# Redesigning a minibinder against a gammaproteobacterial morphogenetic protein

The target was a morphogenetic protein from Gammaproteobacteria, or possibly one domain of it.

Target sequence: MIFNGEMVRAILDGRKTQTRRIIKPQPFDRSQYRRDHQIEIISGRAENGDEIDGLYAYTKSTGGTWDAKCPFGQPGDRLWVRETSGLQVRRDALGGTGEFRVYRASNPDAIRYKTASGETAPIKWVPSIHMPRYASRITLEITDVRVERLKHIPRDGIIAEGYPAERAIDGGDYDQFLWYRDLWESIYGVGSWQANPWIWVIEFKQIK

The starting design was a minibinder of 67 residues.

Starting sequence: MRSRSDRDELYERLLREARAAMKAEAPQAMRELLAETGSEERAWQLWHELVEARERQYRRQIARLLQ

Predicted structure:
């Protein structure tokens, strides 16, 4: 699961315990009525009695059925975090040199090495999407999965998304709303908040 | 009367001022919503709708001003 540096810091600080991700595909064509359809979560068995692997969002209407598998898993499953990382050159105990992994969320000002003349070589940061599993330092356990409308996020949900501690000093209800809407649109683009899509709410705890 | 670049800059400044006003109004607006609904959860949901309605109003006012 991919998180940016701010979200990684929020996880490590214990502030972020939820993430919201858009469901693909969305139920029903956007050109149809907007109705509040009752969306259920099913696992273990489909409506036709077949066994299913994983957790699904499901709804049934007079025009047909819709479902989507949760791509992140189900409660009890573990997720490894992908984040921006790189390699720093350090002197080892035998006087040689070795490469040591650093993470941008924790060490944003890290350098790869310093020359004898005092010039610095920058870290070649590897994007989170290219992080190999063995490089991941954070493991999460899913504790709950829900399906909600984006705009129904409660106040404690915004806090659990990682609302920054420095904003909380005098932020208030408007700042919480502004922060989360701006975060959502920074990820999914302009207009994505107003679309008010159905989303997965993934609750988790850090286990490593 | 104004260049496109000047209008864009003025638009953004006016929008920042409107957001500052909404931040200042938020504590009183939330107290009123809580008193009216008797429920923190319902007050919070209505708060989101109020903020969006107020932002639409400000954007319309700014657009009129810049014509």
């Amino acid at each position: 699961m991919i998180f940016n540096g701010e979200m990684v810091r929020a996880i490590l600080d214990g502030r972020k315990t939820q993430t919201r991700r858009i469901i693909k595909p969305q139920p029903f064509d956007r050109s149809q009525y907007r109705r509040d359809h009752q969306i259920e979560i099913i696992s273990g068995r489909a409506e036709n009695g077949d066994e299913i692997d994983g957790l699904y969002a499901y709804t049934k209407s007079t025009g047909g059925t819709w479902d989507a598998k949760c791509p992140f898993g189900q409660p009890g499953d573990r997720l490894w975090v992908r984040e921006t990382s790189g390699l720093q050159v350090r002197r080892d105990a035998l006087g040689g040199t070795g490469e040591f992994r650093v993470y941008r969320a924790s060490n944003p000002d890290a350098i790869r090495y310093k020359t004898a003349s005092g010039e610095t070589a920058p870290i070649k940061w590897v994007p989170s999407i290219h992080m190999p599993r063995y490089a991941s330092r954070i493991t999460l356990e899913i504790t709950d999965v829900r399906v909600e409308r984006l705009k129904h996020i409660p106040r404690d949900g915004i806090i659990a998304e990682g609302y920054p501690a420095e904003r909380a000093i005098d932020g208030g209800d408007y700042d919480q709303f502004l922060w989360y809407r701006d975060l959502w649109e920074s990820i999914y683009g302009v207009g994505s908040w107003q679309a008010n899509p159905w989303i997965w709410v993934i609750e988790f705890k850090q286990i490593k | 009367m104004r260049s496109r670049s000047d209008r864009d800059e003025l638009y953004e400044r006016l929008l920042r001022e409107a957001r500052a006003a909404m931040k200042a109004e938020a504590p009183q607006a939330m107290r009123e919503l809580l008193a009216e609904t008797g429920s923190e959860e319902r007050a919070w949901q209505l708060w989101h709708e109020l903020v969006e309605a107020r932002e639409r109003q400000y954007r319309r006012q700014i657009a009129r001003l810049l014509q």

The site on the target was mostly helical. It combined aromatic residues (Tyr174, Phe177, Trp193) with basic ones (Lys151, Arg155, Arg181), the acidic Asp173, and a short stretch running through His152, Ile153 and Pro154. The binder met it with side chains from helices 1 and 2.

All structures and effects described here were computed from models of the interface, and none was measured. Each variant was built on the running best and compared with it.

## Around the target's Arg155

The first variant combined p.Arg19Val and p.Glu40Lys. Against the starting design, it was predicted to bind more weakly, and it had no reliable binding pose. The binder's Arg19 had rested on the target's Tyr174, near the like-charged Arg181, while Glu40 had formed a salt bridge with the target's Arg155. A lysine facing that arginine may have been repelled, but the effects of the two changes could not be separated.

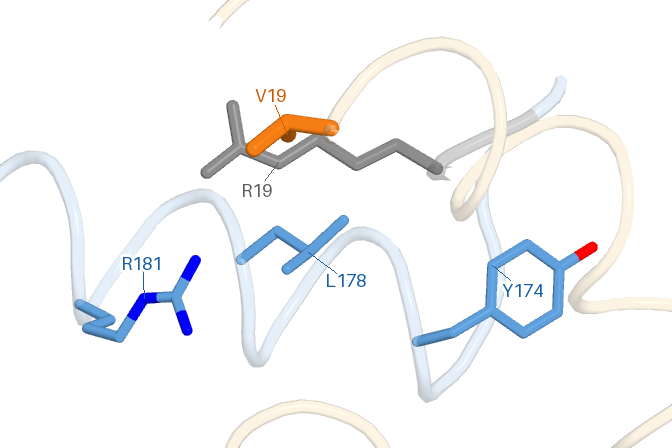
The binder's p.Arg19Val beside the target's Tyr174, Leu178 and Arg181, with the old side chain gray, the new one orange and target residues blue. Throughout, dashed lines are the polar contacts of just the one model drawn; the discussion ignores those that don't recur across predictions.

Once p.Glu40Gln was introduced alone, the modelled interaction persisted about unaltered. Glutamine resembles glutamate in size but lacks its charge. It gave up the salt bridge to the target's Arg155, while the binder's Arg19 picked up packing on the target's Leu178. The bridge therefore seemed dispensable, and the starting design remained the running best.

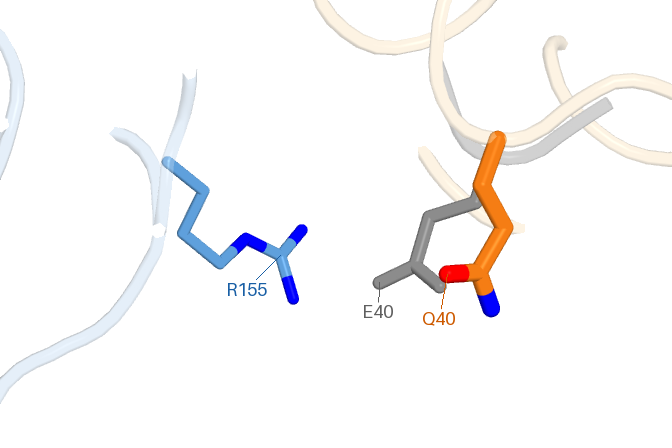
The binder's p.Glu40Gln with the target's Arg155.

## The target's Tyr174 and Phe177 face

Predicted affinity after p.Trp47Tyr was greatly improved. The binder's tryptophan had lain against the target's Asp173 and Tyr174. Tyrosine preserved that packing and added a hydrogen bond to the backbone of Tyr174, and the binder's Gln45 gained one to the backbone of the target's His152. A smaller ring with a hydroxyl probably suited this partly polar surface better. This variant became the running best.

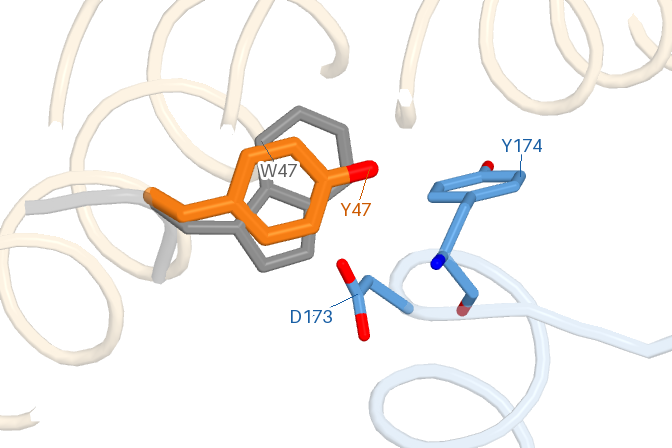
The binder's p.Trp47Tyr with the target's Asp173 and Tyr174.

With p.Glu55Gln, the binder was expected to bind far worse, and the model could not place it with confidence. Glu55 had made a hydrogen bond to the target's Tyr174 and a salt bridge to its Arg181. Glutamine can hydrogen-bond but cannot offset an arginine's charge, so the negative charge appeared to matter here. The change was discarded.

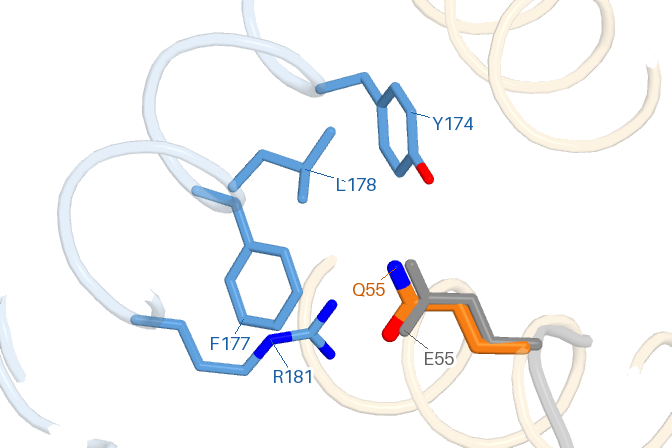
The p.Glu55Gln variant laid onto the earlier design's pose, with the target's Tyr174, Phe177, Leu178 and Arg181.

Versus the running best, the p.Glu52Asp variant was predicted to bind less tightly. Like glutamate, aspartate paired with the target's Lys151, touched Phe177 and hydrogen-bonded to Trp193 and Gln194, and it also formed a salt bridge with Arg181. The binder's Arg19, Lys23 and Arg56 gained contacts, while Tyr47 lost its backbone hydrogen bond. The shorter acid may have shifted the helix, but the contacts did not clearly explain the decline. Glu52 was retained.

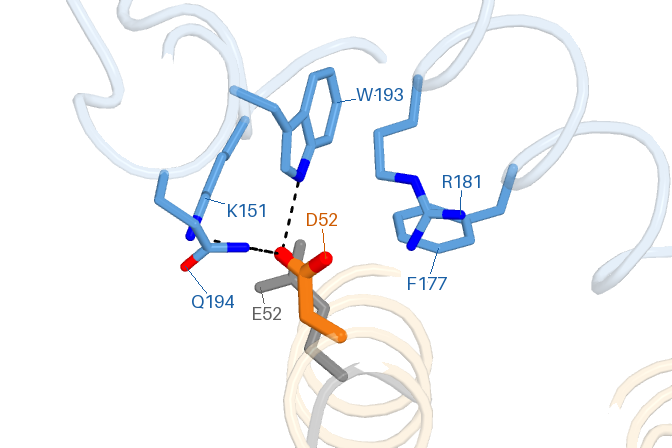
The binder's p.Glu52Asp with the target's Lys151, Phe177, Arg181, Trp193 and Gln194.

## Along both binder helices

Once p.Arg56Ile was made, the computed interaction stayed about the same, and the change was not kept. Neither side chain at this helix 2 position held a lasting contact with the target. The binder's Tyr47 again lost its backbone hydrogen bond, this time without penalty, so that bond alone was unlikely to explain the earlier outcomes.

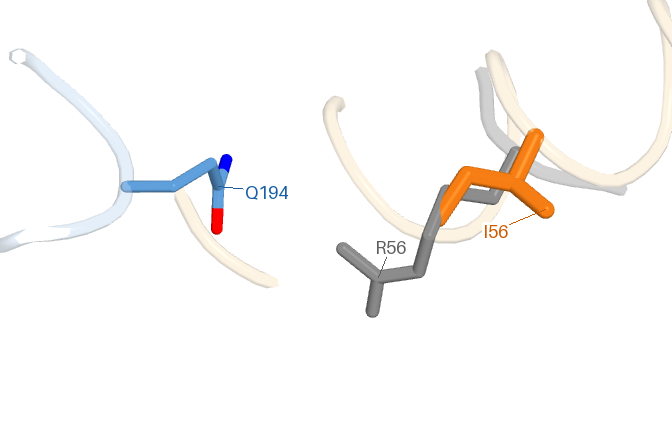
The binder's p.Arg56Ile with the target's Gln194.

After p.Glu32Arg and p.Gln57Gly together, predicted affinity was improved. Neither position, in helix 1 and helix 2 respectively, touched the target steadily before or after, so the contacts offered no explanation. An indirect effect on the binder's charge or shape was possible, and neither change could be credited alone. Both entered the running best.

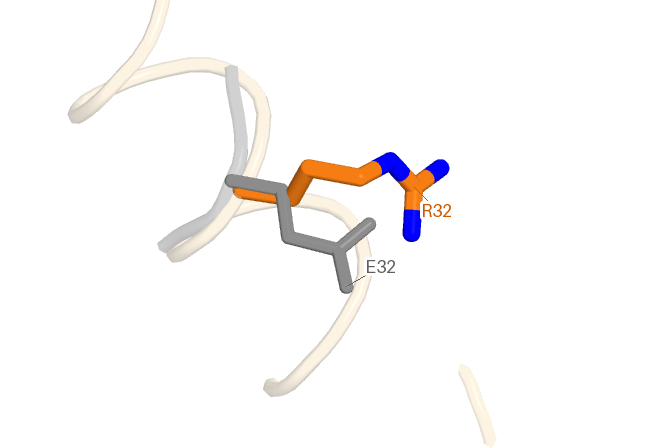
The binder's p.Glu32Arg, with no target residue close enough to be drawn.

Given p.Val51Leu, the binder was expected to bind worse. Valine in helix 2 had sat against the target's Tyr174 and Phe177. Leucine touched the same rings, and the binder's Lys23 gained packing on Tyr174. With no contact lost, a plausible reading was that the larger side chain fitted less comfortably. Val51 stayed.

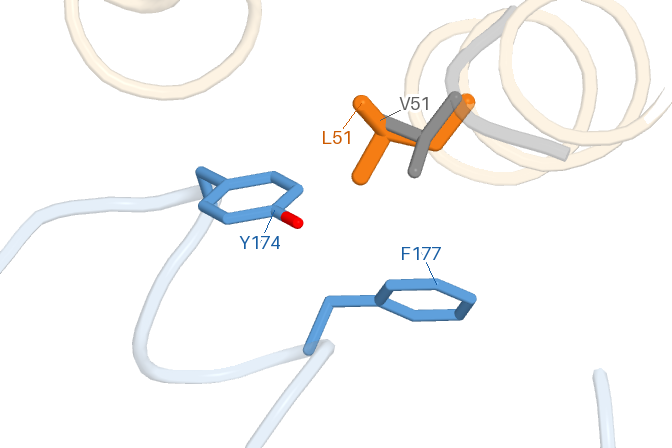
The binder's p.Val51Leu with the target's Tyr174 and Phe177.

The p.Arg19Gln variant and the running best were predicted to bind about equally. Glutamine still leaned on the target's Tyr174 and removed the positive charge near its Arg181. That apparent repulsion probably cost little, and the change was not adopted.

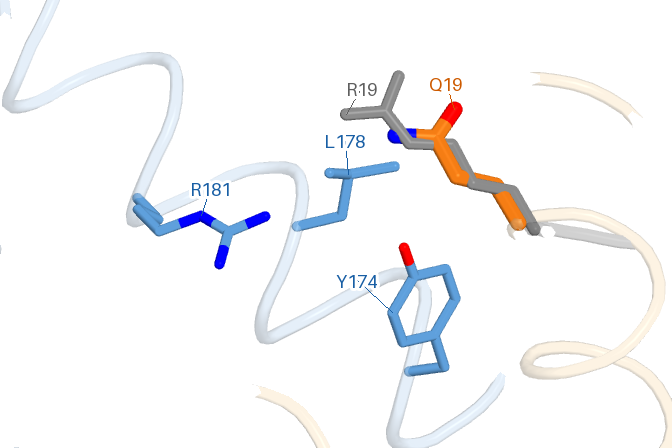
The binder's p.Arg19Gln with the target's Tyr174, Leu178 and Arg181.

## Across the site, from the target's His152 to Arg181

When p.Glu41Gln was introduced, the modelled interaction was essentially unaltered. A hydrogen bond from this helix 2 residue to the target's His152 gave way to simple packing on the same histidine. Neither the charge nor the bond seemed necessary, and the running best stood.

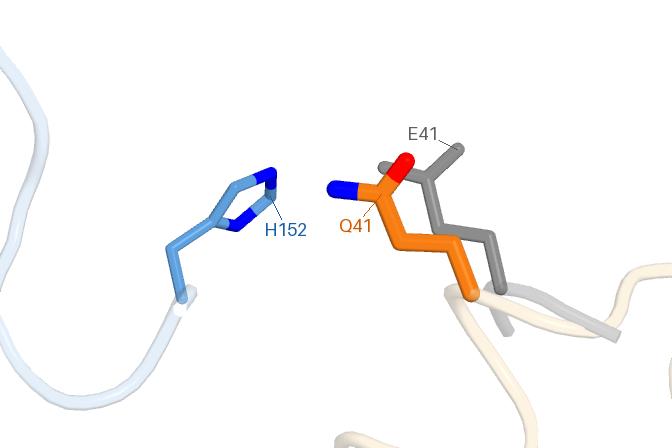
The binder's p.Glu41Gln with the target's His152.

Predicted affinity after p.Glu55Ser was sharply reduced, and no dependable pose emerged. Serine is short and neutral, a poor substitute for a glutamate that had reached the target's Tyr174 and Arg181. Since glutamine had also fared badly despite matching glutamate's length, the missing charge was the likeliest common cause. Glu55 was retained.

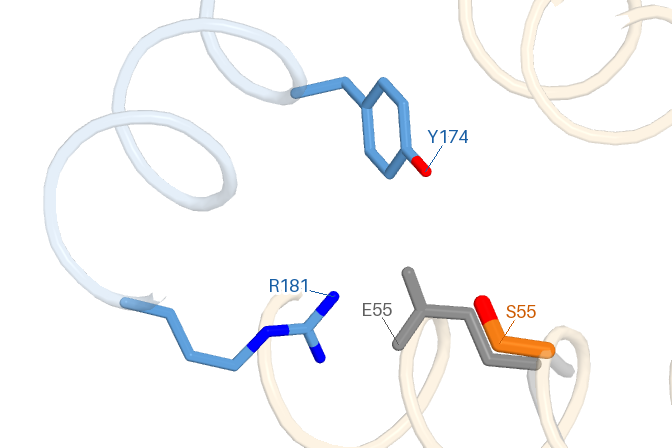
The p.Glu55Ser variant laid onto the earlier design's pose, with the target's Tyr174 and Arg181.

If p.Gln45Ala and p.His48Arg were made together, the binder was expected to bind worse. Alanine lost the packing and backbone hydrogen bond that Gln45 had made with the target's His152. Arginine kept the histidine's contact with the target's Phe177, touched His152, and hydrogen-bonded to the backbones of Lys151 and Ile153. The loss of Gln45 or the new positive charge near the target's Lys151 could have outweighed those gains. Neither change was kept.

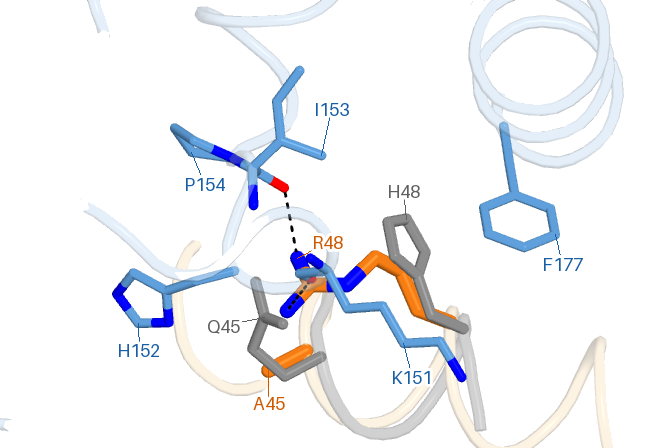
The binder's p.His48Arg and p.Gln45Ala with the target's Lys151, His152, Ile153, Pro154 and Phe177.

Compared with the running best, the variant carrying p.Met30Phe and p.Glu41Met was predicted to bind far more weakly. Met30 in helix 1 had packed against the target's Asp173, whereas phenylalanine only grazed Asp173 and Arg155. Methionine at position 41 lost the hydrogen bond to the target's His152, and the binder's Gln45 also let go of that residue. The rigid ring may have fitted poorly, although either change could have contributed. Both were dropped.

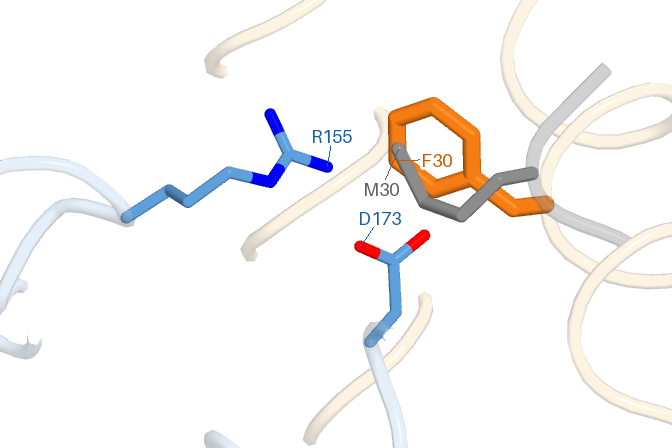
The binder's p.Met30Phe with the target's Arg155 and Asp173.

Once p.Glu40Arg was in place, the computed interaction weakened greatly and the pose became uncertain. The change replaced the acidic partner of the target's Arg155 with another arginine. Neutral glutamine had been tolerated here, while the lysine-bearing variant had also lost ground, which pointed to charge repulsion more than to the missing salt bridge. Glu40 stayed.

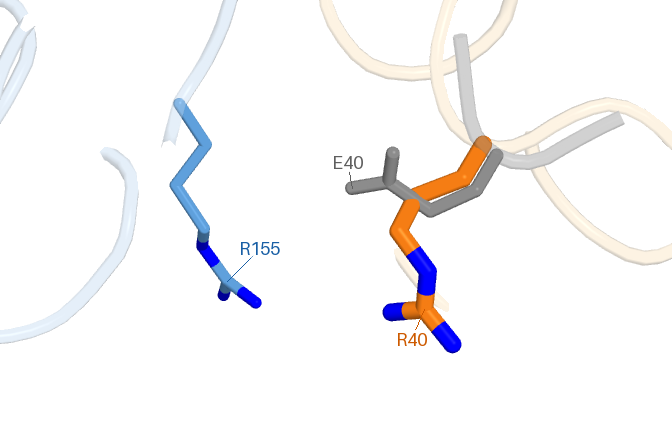
The binder's p.Glu40Arg with the target's Arg155.

Affinity after p.His48Met was predicted to improve. Histidine had packed on the target's Phe177, and methionine extended that contact to Ile153. The binder's Trp44 now also met Phe177, and its Glu52 gained a salt bridge to the target's Arg181. A flexible, nonpolar side chain seemed to fill this hydrophobic spot better than a polar ring. The variant became the running best.

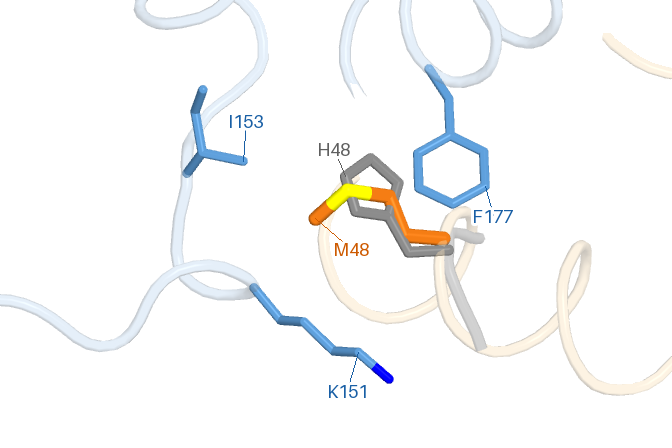
The binder's p.His48Met with the target's Lys151, Ile153 and Phe177.

## Binder helix 1 and its surroundings

With p.Met30Ala, the binder was expected to bind much worse. Alanine scarcely reached the target's Asp173, where methionine had packed. The binder's Lys23 also lost its salt bridge and backbone hydrogen bond to the target's Asp170, and Glu40 lost its bridge to Arg155. Met30 thus appeared to help seat this whole side of the interface, and it was retained.

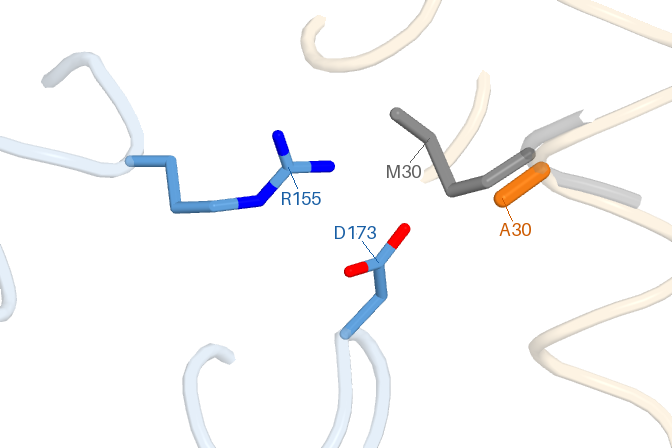
The binder's p.Met30Ala with the target's Arg155 and Asp173.

Set against the running best, the p.Asp6Glu variant was predicted to bind about the same. The change lengthened an acidic side chain early in helix 1, where neither residue made steady contact with the target. It was not carried forward.

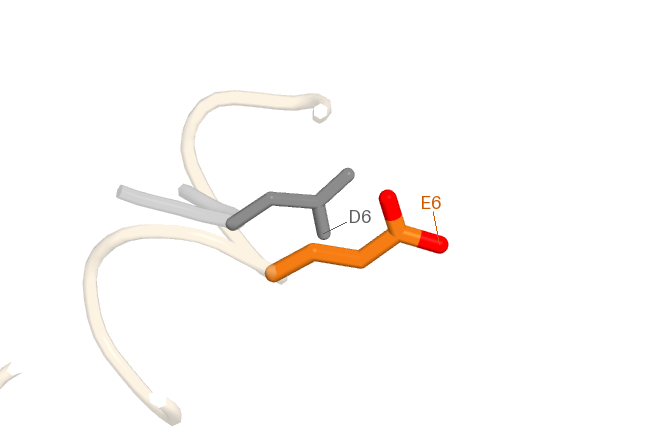
The binder's p.Asp6Glu, with no target residue close enough to be drawn.

Once p.Arg19Gln and p.Ala53Arg were introduced together, the modelled interaction remained much as it was. Glutamine again took over the arginine's packing on the target's Tyr174, and position 53 in helix 2 had no stable target contact with either side chain. Neither change was adopted.

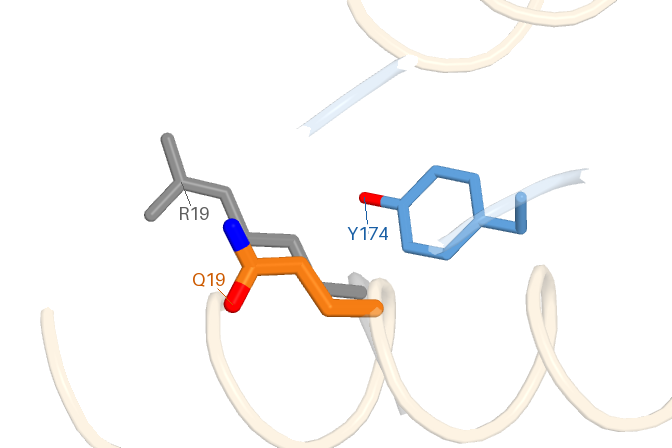
The binder's p.Arg19Gln with the target's Tyr174.

## The whole interface

The overall best design carried p.Glu32Arg, p.Trp47Tyr, p.His48Met and p.Gln57Gly. It was predicted to bind far better than the starting design, with a confidently modelled interface.

Final sequence: MRSRSDRDELYERLLREARAAMKAEAPQAMRRLLAETGSEERAWQLYMELVEARERGYRRQIARLLQ

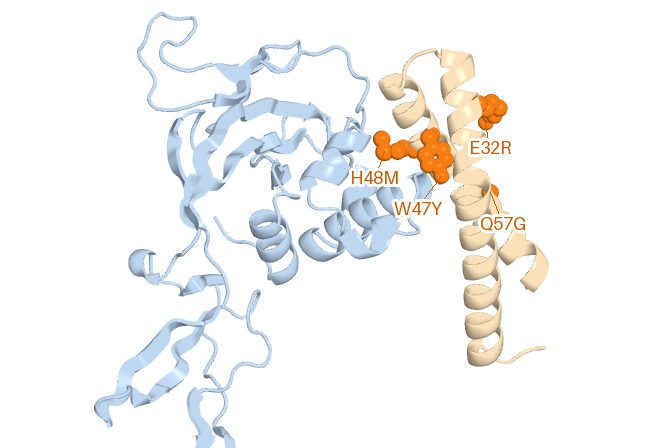
The whole final complex, with the target pale blue, the binder pale orange and side chains that differ from the start as orange spheres.

The predictions favored close packing by the binder's helix 2 on the target's Tyr174 and Phe177 face. This meant tyrosine over tryptophan at binder position 47, methionine over histidine at 48, and valine over leucine at 51. The binder's Trp44 spanned the target's Ile153, Pro154, Arg155, Ile158, Asp173 and Phe177, though it was never varied. Gln45 engaged the target's His152 and Ile153, but was never changed alone. In helix 1, the models preferred the long, flexible Met30 against the target's Asp173, with the untested Met22 and Lys23 meeting its Tyr174 and Asp170.

They also favored glutamates facing the target's basic residues: at binder position 55 for Arg181, and at 52 for Lys151 and Arg181. Position 40, opposite the target's Arg155, accepted glutamate or glutamine, and positions 19 and 41 also tolerated glutamine. The benefit of the binder's Arg32 and Gly57 as a pair remained unexplained. The changes to avoid, on these predictions, were a positive charge at binder position 40, a neutral residue at 55, a shorter acid at 52, extra bulk at 51 and a small side chain at 30.